# A minibinder interface with TBCC domain-containing protein 1

The target is the C-CAP/cofactor C-like domain of TBCC domain-containing protein 1 from *Xenopus laevis*.

Target sequence: PHTHRMVVMSQISKQTLAKSSKTLVDARVKIHRCSDCYIYLLSPLRSVTVEKCQNCTIILGPVQTVLHIQMCYNVKIIAVCQRLSLLSTTNCTFHILTPTRPLFYCGNQGAVLAPFHIRYSMLEDHMAQTGL

Starting binder sequence: MMTLKEQLERIKELVEELQKNPGKAKEVKKQLAKLFHEMMASGKQWEAIDEAQRAGLSFKEIVRIYISGQ

Computed backbone of the complex, before any changes:
């Protein structure tokens, strides 16, 4: 059996972070308790959870399984993903392309689905690696 | 202004035309891309993608059409 690398970004504030290293490929990512950040993770990813973040812009490579956002305020997410899942989000904007019906659990207010507007050179290759 | 129902029917028509008339593929894809962009600008990306998939396009093809039309 194999395990997927877990990458945790926690309690980061007022920074712009960009990562595209090999450690992110096929990783399970958690972005937790971040505020006032711009976060770029431009690799093919296994899954992403964004939790308890506020005033952030998060741009991701394709997410193979689930992009789950919970307990976030004023967060903008840009990604291609297999499934989008939302719980208790407030005033968040989702620039998402996804082949499945988005899941709106309880507590969401002011959620906006907006046009996907990010194009980077490896996007199609990363989609192929994730099967999207 | 087209209603959602009219937009979804137009997607279906264009996808069927794409499959039946490969000689016009470039022009049909341009029309699809324009419609995708219009629907997504008004917050209807899920509906557009869902209809295109039901009409026979793969998600990869939809993304290619959308990106190439930017």
């Amino acid at each position: 059996p194999h395990t997927h690398r877990m990458v945790v970004m926690s309690q980061i504030s007022k920074q712009t972070l960009a990562k595209s290293s090999k450690t992110l490929v096929d990783a399970r990512v958690k972005i937790h308790r971040c505020s006032d950040c711009y976060i770029y993770l431009l690799s093919p990813l296994r899954s992403v959870t964004v939790e308890k973040c506020q005033n952030c812009t998060i741009i991701l490579g394709p997410v193979q399984t689930v992009l789950h956002i919970q307990m976030c305020y004023n967060v903008k997410i840009i990604a291609v993903c297999q499934r989008l899942s939302l719980l208790s989000t407030t005033n968040c904007t989702f620039h998402i392309l996804t082949p499945t019906r988005p899941l709106f659990y309880c507590g969401n207010q002011g959620a906006v689905l907006a046009p996907f507007h990010i194009r980077y050179s490896m996007l199609e290759d990363h989609m192929a690696q994730t099967g999207l | 202004m087209m209603t959602l129902k009219e937009q979804l029917e137009r997607i279906k028509e264009l996808v069927e035309e794409l499959q039946k008339n490969p000689g016009k593929a470039k022009e049909v894809k341009k029309q699809l891309a324009k419609l995708f962009h219009e629907m997504m600008a008004s917050g209807k990306q899920w509906e557009a993608i869902d209809e295109a998939q039901r009409a026979g396009l793969s998600f990869k093809e939809i993304v290619r059409i959308y990106i190439s039309g930017q």

All structures and binding outcomes described here are computational predictions, not measurements.

## Helix 1 and the hydrophobic contacts

The first candidate carries E16K, and the predicted verdict is neutral for binding. Neither glutamate nor lysine at this helix 1 position makes a lasting contact with the target, which probably explains why the charge reversal is tolerated. The starting sequence remains the best design so far.

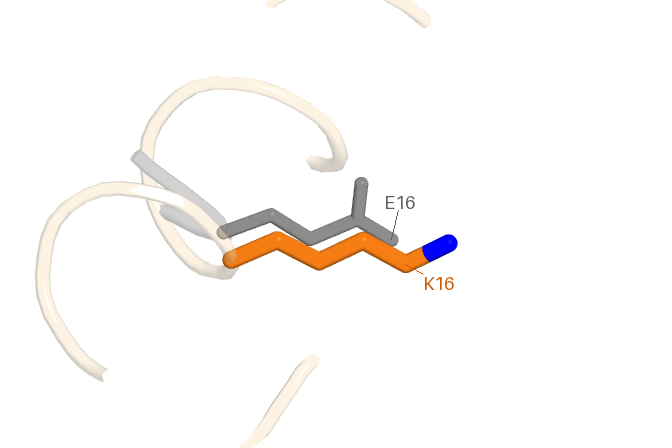
E16K, with the old side chain gray and the new one orange; target residues, blue in other close-ups, are too distant to be drawn. Dashes in these pictures mark polar contacts in a single prediction; some don't hold up in repeat predictions, and the text doesn't count them.

Introducing A41F in helix 2, Q45R and I49L in helix 3, and I67W in helix 4 sharply lowers predicted affinity. Beforehand, Ala41 grazes target Pro115, Gln45 hydrogen-bonds to the backbone of target Ala114, and Ile49 and Ile67 rest on target Leu97 and Arg119, respectively. Afterwards, the binder cannot be placed reliably. Added bulk may crowd the interface, but no single substitution can be blamed, and all are dropped.

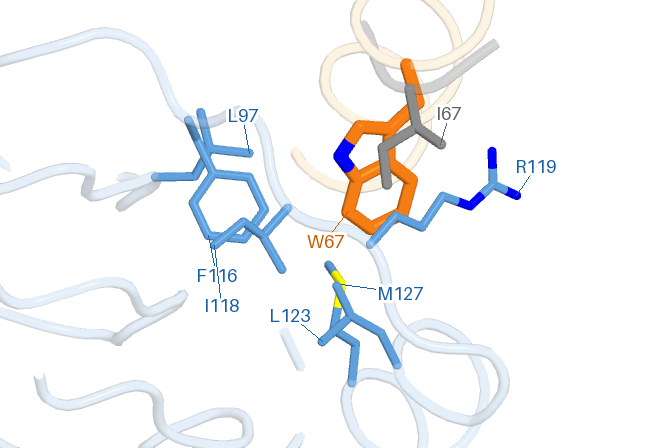
I67W, with target Leu97, Phe116, Ile118, Arg119, Leu123 and Met127.

The predicted effect of F59M on binding is strongly negative. Phe59, in helix 4, covers a largely hydrophobic patch of target Val80, Leu97, Thr98, Pro99, Met127 and Leu132, whereas the methionine variant has no dependable binding mode. A flexible nonpolar chain apparently cannot replace the broad, rigid ring, so Phe59 stays.

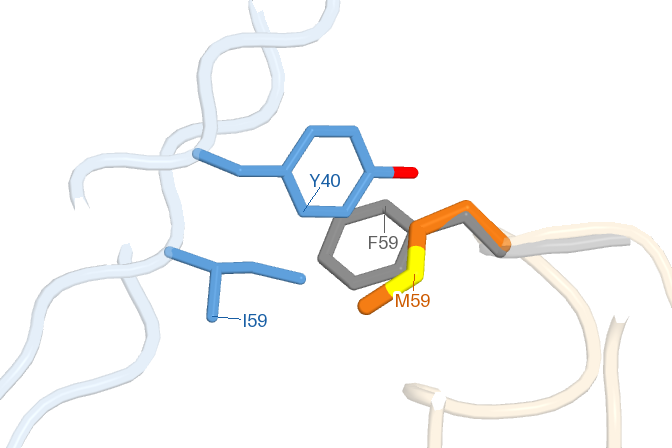
F59M, with the old binder laid onto the new pose beside target Tyr40 and Ile59.

## Helix 3 and the C-terminal tail

With R54E, modelled binding to the target rises. Neither residue at this helix 3 position steadily engages the target, so direct contacts do not explain the gain. Elsewhere, binder Gln45 settles against target Leu97, and both Gln45 and its neighbour Trp46 gain hydrogen bonds to the backbone of target Thr98, while binder Gln53 loses its bond to target Pro99. This candidate becomes the best design so far.

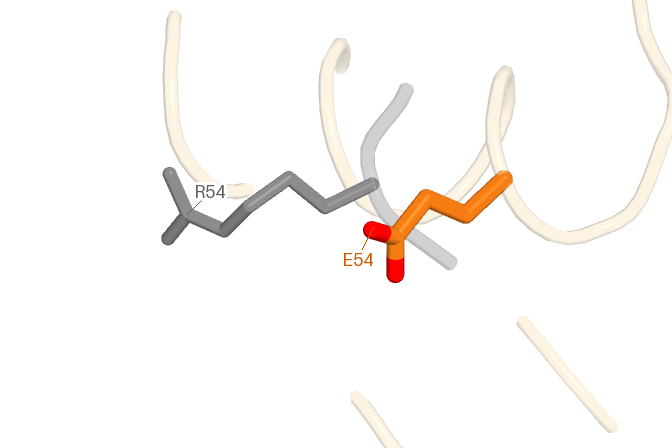
R54E, with no target residue near enough to be drawn.

For Q70R, the computed verdict is destabilizing for binding. The binder's terminal Gln70 hydrogen-bonds to the backbone of target Phe116 and lies against target His117; arginine trades these for a backbone hydrogen bond with target Arg119. Binder Gln45 also loses its hold on target Ile96, Leu97 and Thr98. A positive charge near Arg119 of the target may unsettle the binder's seating, and Gln70 is retained.

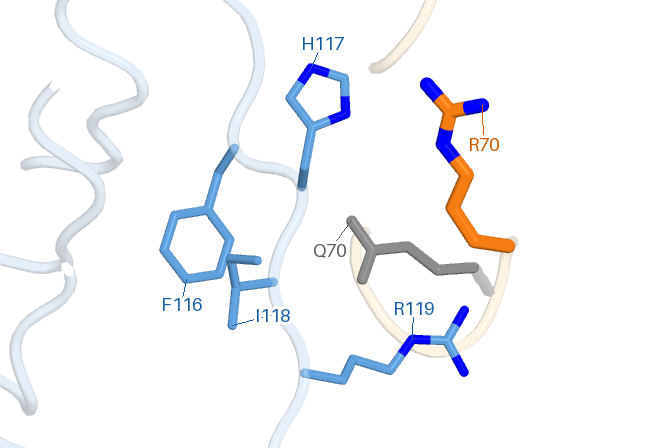
Q70R, with target Phe116, His117, Ile118 and Arg119.

## The target's Thr98 loop and Met127 patch

Introducing W46E into helix 3 greatly lowers predicted affinity. Trp46 lies against target Thr98, Arg101, Pro102 and Leu113 and hydrogen-bonds to the target backbone at Thr98 and Thr100. With glutamate, no credible complex emerges. Although an acid could in principle pair with target Arg101, the site seems to need a large nonpolar surface, and the substitution is discarded.

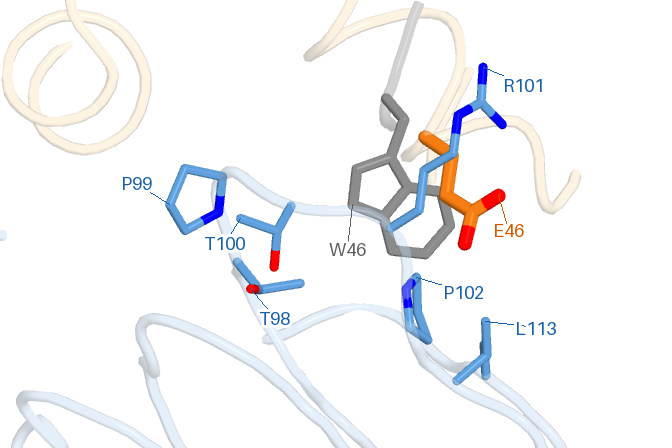
W46E, with target Thr98 through Pro102 and Leu113.

The expected effect of W46Y on binding is negative. Tyrosine still meets target Thr98, Pro102 and Leu113, but hydrogen-bonds to the backbone of target Ile96, while binder Gln45 loses its contacts with that residue and with target Leu97 and Thr98. The hydroxyl plausibly competes with the glutamine for the same stretch of backbone. Trp46 stays.

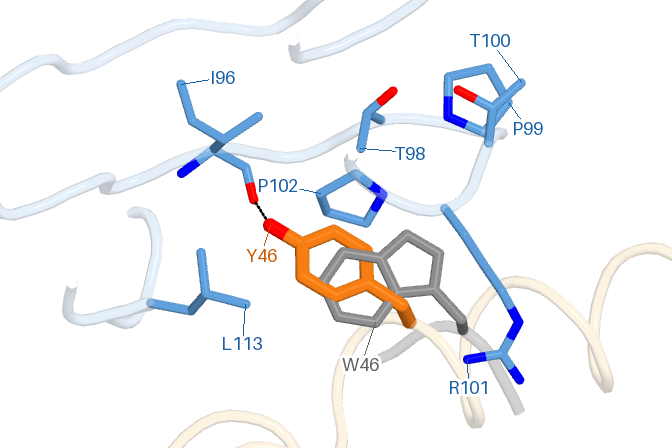
W46Y, with target Ile96, Thr98 through Pro102 and Leu113.

When K60W is tried in helix 4, modelled binding drops. Lys60 leans on target Met127, and tryptophan extends that contact to target Pro62, Val80, Gln82 and Leu132. However, binder Gln45 loses its bond to target Ile96, binder Trp46 its packing with target Thr98, and binder Asp50 its salt bridge to target Arg101. The bulky ring may gain local contact at the expense of helix 3, and it is not kept.

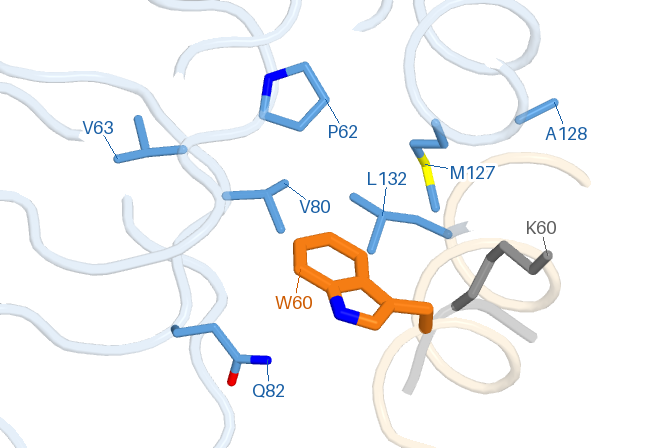
K60W, with target residues including Pro62, Val80, Gln82, Met127 and Leu132.

The next candidate carries W46F, and the predicted verdict is neutral. Phenylalanine gives up tryptophan's hydrogen bonds but stays against target Thr98, Pro102 and Leu113, suggesting that aromatic packing matters more here than those bonds. Unlike tyrosine, it has no hydroxyl to compete with binder Gln45. The best design so far keeps Trp46.

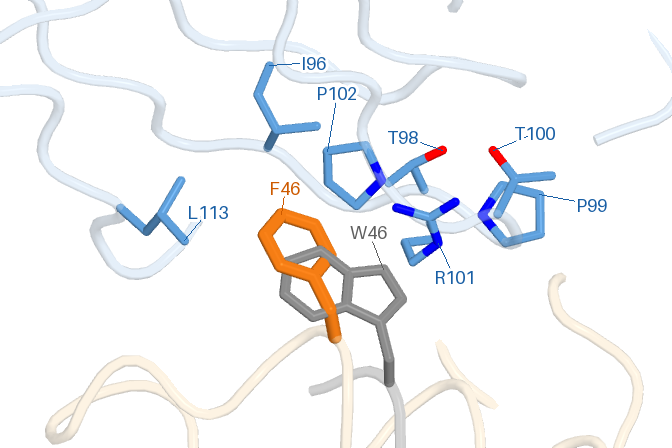
W46F, with target Ile96, Thr98 through Pro102 and Leu113.

Introducing K60S raises the binder's predicted affinity. Where lysine rests on target Met127, serine only brushes target Met127 and Leu132. Binder Trp46 exchanges packing for a further hydrogen bond at target Thr98, and binder Gln70 loses its bond to target Phe116. Considered alongside K60W, the result suggests that a small residue here lets the binder seat more comfortably. K60S joins R54E in the best design so far.

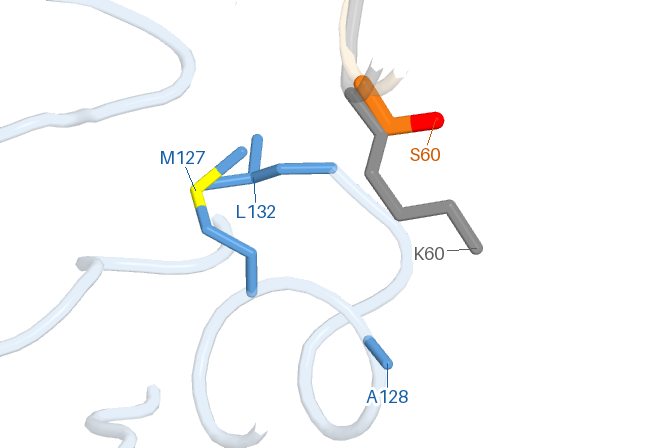
K60S, with target Met127, Ala128 and Leu132.

## The target's Leu97 strand and its surroundings

The computed effect of Q45M on binding is strongly negative. From helix 3, Gln45 hydrogen-bonds to the backbone of target Ile96 and Thr98 while lying across target Leu97. Methionine is similar in size but lacks the amide, and it merely skims that leucine. Binder Met40 also slips off target Leu97, and binder Trp46 loses its hydrogen bonds to target Thr98. This stretch of target backbone appears to need a polar partner, so Gln45 stays.

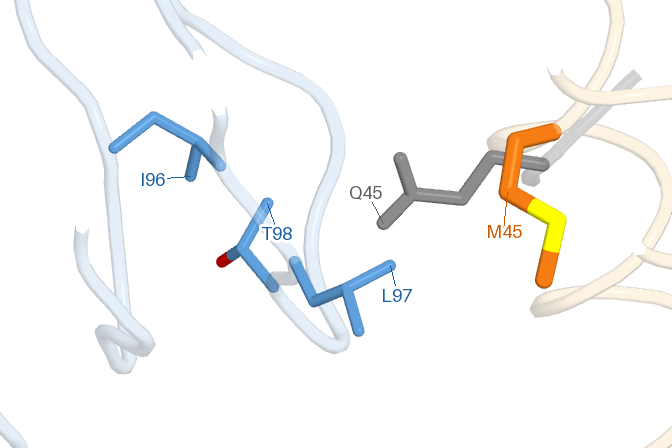
Q45M, with target Ile96, Leu97 and Thr98.

With Q53R, A55S, V63A and S68T together, modelled binding rises substantially. In helix 3, Gln53 and Ala55 have no persistent target contact; Arg53 just reaches target Pro99, and Ser55 remains uninvolved. In helix 4, Ala63 withdraws from most of valine's contact with target Leu97 and Met127, while Thr68 sits against target Arg119 and Glu124, where serine only grazes the arginine.

Binder Ser60 also gains a hydrogen bond to the backbone of target Leu132, and binder Ile67 reaches target Leu97, although binder Phe59 leaves target Val80 and Met127. Less bulk at position 63 and an extra methyl at 68 may let helix 4 settle differently, but no substitution is tested alone. All four enter the best design so far.

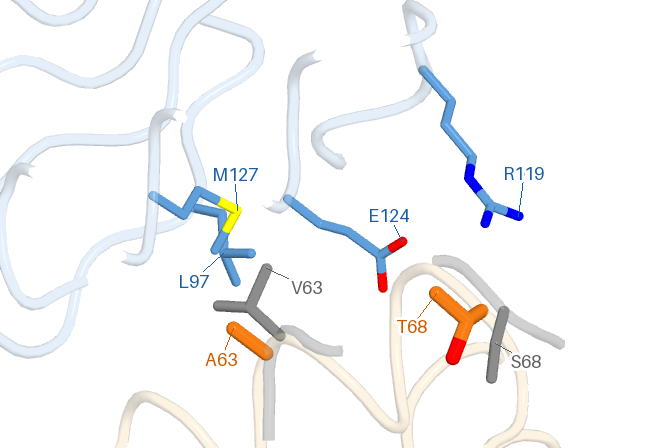
V63A and S68T, with target Leu97, Arg119, Glu124 and Met127.

For A41G in helix 2, the predicted verdict is neutral. Alanine and glycine both make only glancing contact with target Pro115, so the methyl group probably contributes little. The salt bridge from binder Arg64 to target Glu124 disappears without evident cost. Ala41 is retained.

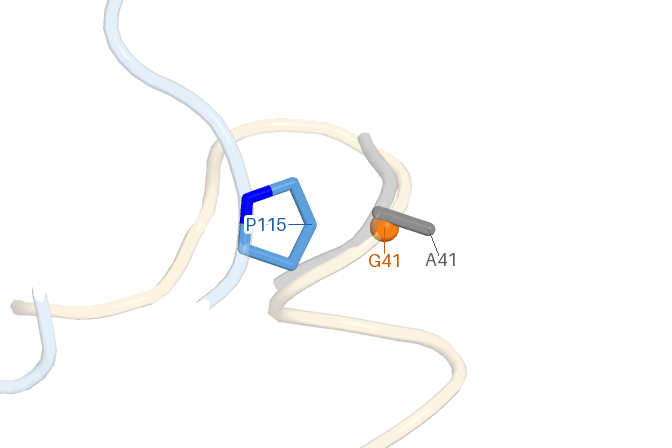
A41G, with target Pro115.

Introducing Q45L, W46I, S60L and A63I severely lowers predicted affinity. The substitutions remove the amide that bonds to target Ile96 and Thr98 and the ring that lies along the adjoining loop. They also replace the serine bonded to target Leu132 and enlarge the alanine beside target Leu97 and Met127. No trustworthy placement results. Individual effects cannot be separated, but aliphatic side chains seem a poor replacement for this mix of polar, aromatic and small residues, and none is kept.

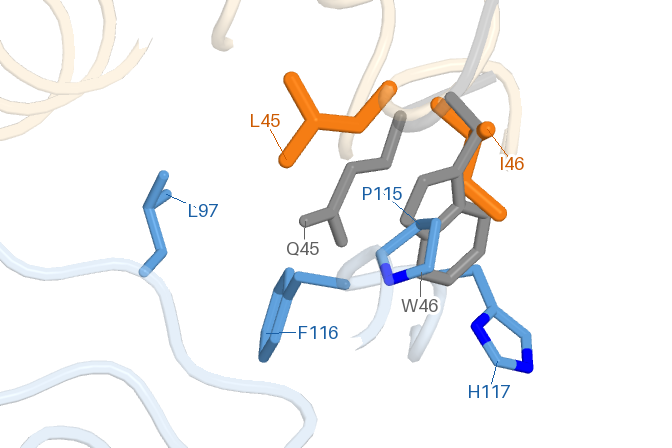
W46I and Q45L, with the old binder laid onto the new pose beside target Leu97, Pro115, Phe116 and His117.

The expected effect of W46F, now made in the updated best design so far, is neutral. Phenylalanine preserves packing with target Thr98, Thr100, Arg101 and Pro102, while losing the backbone hydrogen bonds and the contact with target Leu113. A plain aromatic ring again seems sufficient but offers no advantage, and Trp46 remains.

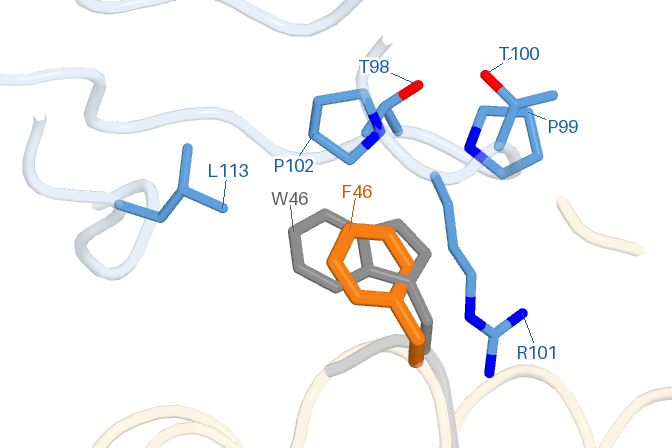
W46F, with target Thr98 through Pro102 and Leu113.

When E16K, M40F, A41G and W46F are combined, modelled binding holds steady. Position 16 stays clear of the target, Gly41 skims target Pro115 as alanine does, and Phe46 keeps most of tryptophan's packing without its hydrogen bonds. In helix 2, Phe40 takes over methionine's contact with target Leu97, suggesting that either hydrophobic residue can serve in this combination. None of these substitutions is carried forward.

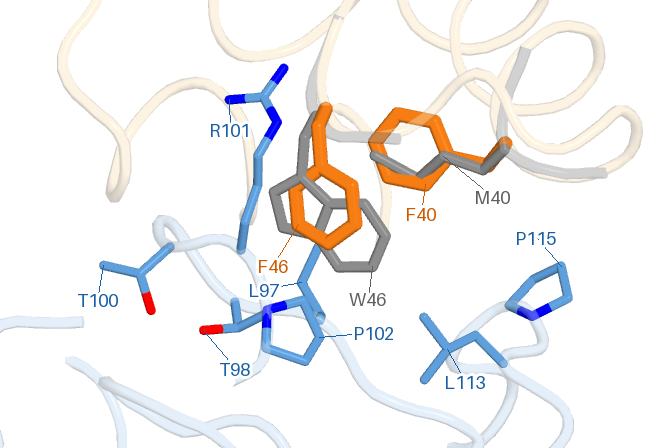
W46F and M40F, with target Leu97, Thr98, Thr100, Arg101, Pro102, Leu113 and Pro115.

## The interface as a whole

The best design overall carries Q53R, R54E, A55S, K60S, V63A and S68T. It is predicted to bind far better than the starting design, with a confidently modelled interface.

Final binder sequence: MMTLKEQLERIKELVEELQKNPGKAKEVKKQLAKLFHEMMASGKQWEAIDEARESGLSFSEIARIYITGQ

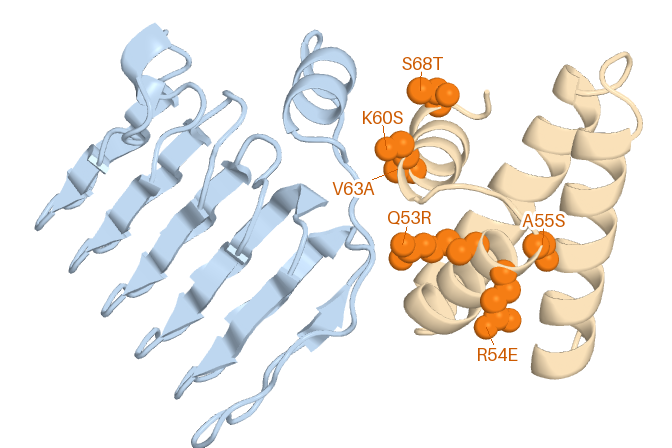
The final complex, with the target pale blue, the binder pale orange and the side chains that differ from the start as orange spheres.

The predictions favor a binder that surrounds target Leu97 with nonpolar surface while satisfying the neighbouring backbone. Binder Met40, Phe59, Tyr66 and Ile67 supply that surface, and Tyr66 also bonds to the backbone of target Phe116. Position 45 is best served by glutamine, whose bond to target Ile96 is lost in several candidates with weaker predicted binding. Position 46 suits tryptophan or phenylalanine, position 59 phenylalanine, and position 60 a small residue such as serine.

Binder Glu54 is favored despite lacking a direct contact, while Arg53, Ser55, Ala63 and Thr68 are supported only as a group. Salt bridges link binder Asp50 to target Arg101 and binder Arg64 to target Glu124, though each can be lost at little computed cost. The predictions disfavor methionine at binder position 45 or 59, glutamate or tyrosine at 46, tryptophan at 60 and arginine at 70, and they caution against adding bulk simply to touch more of the target.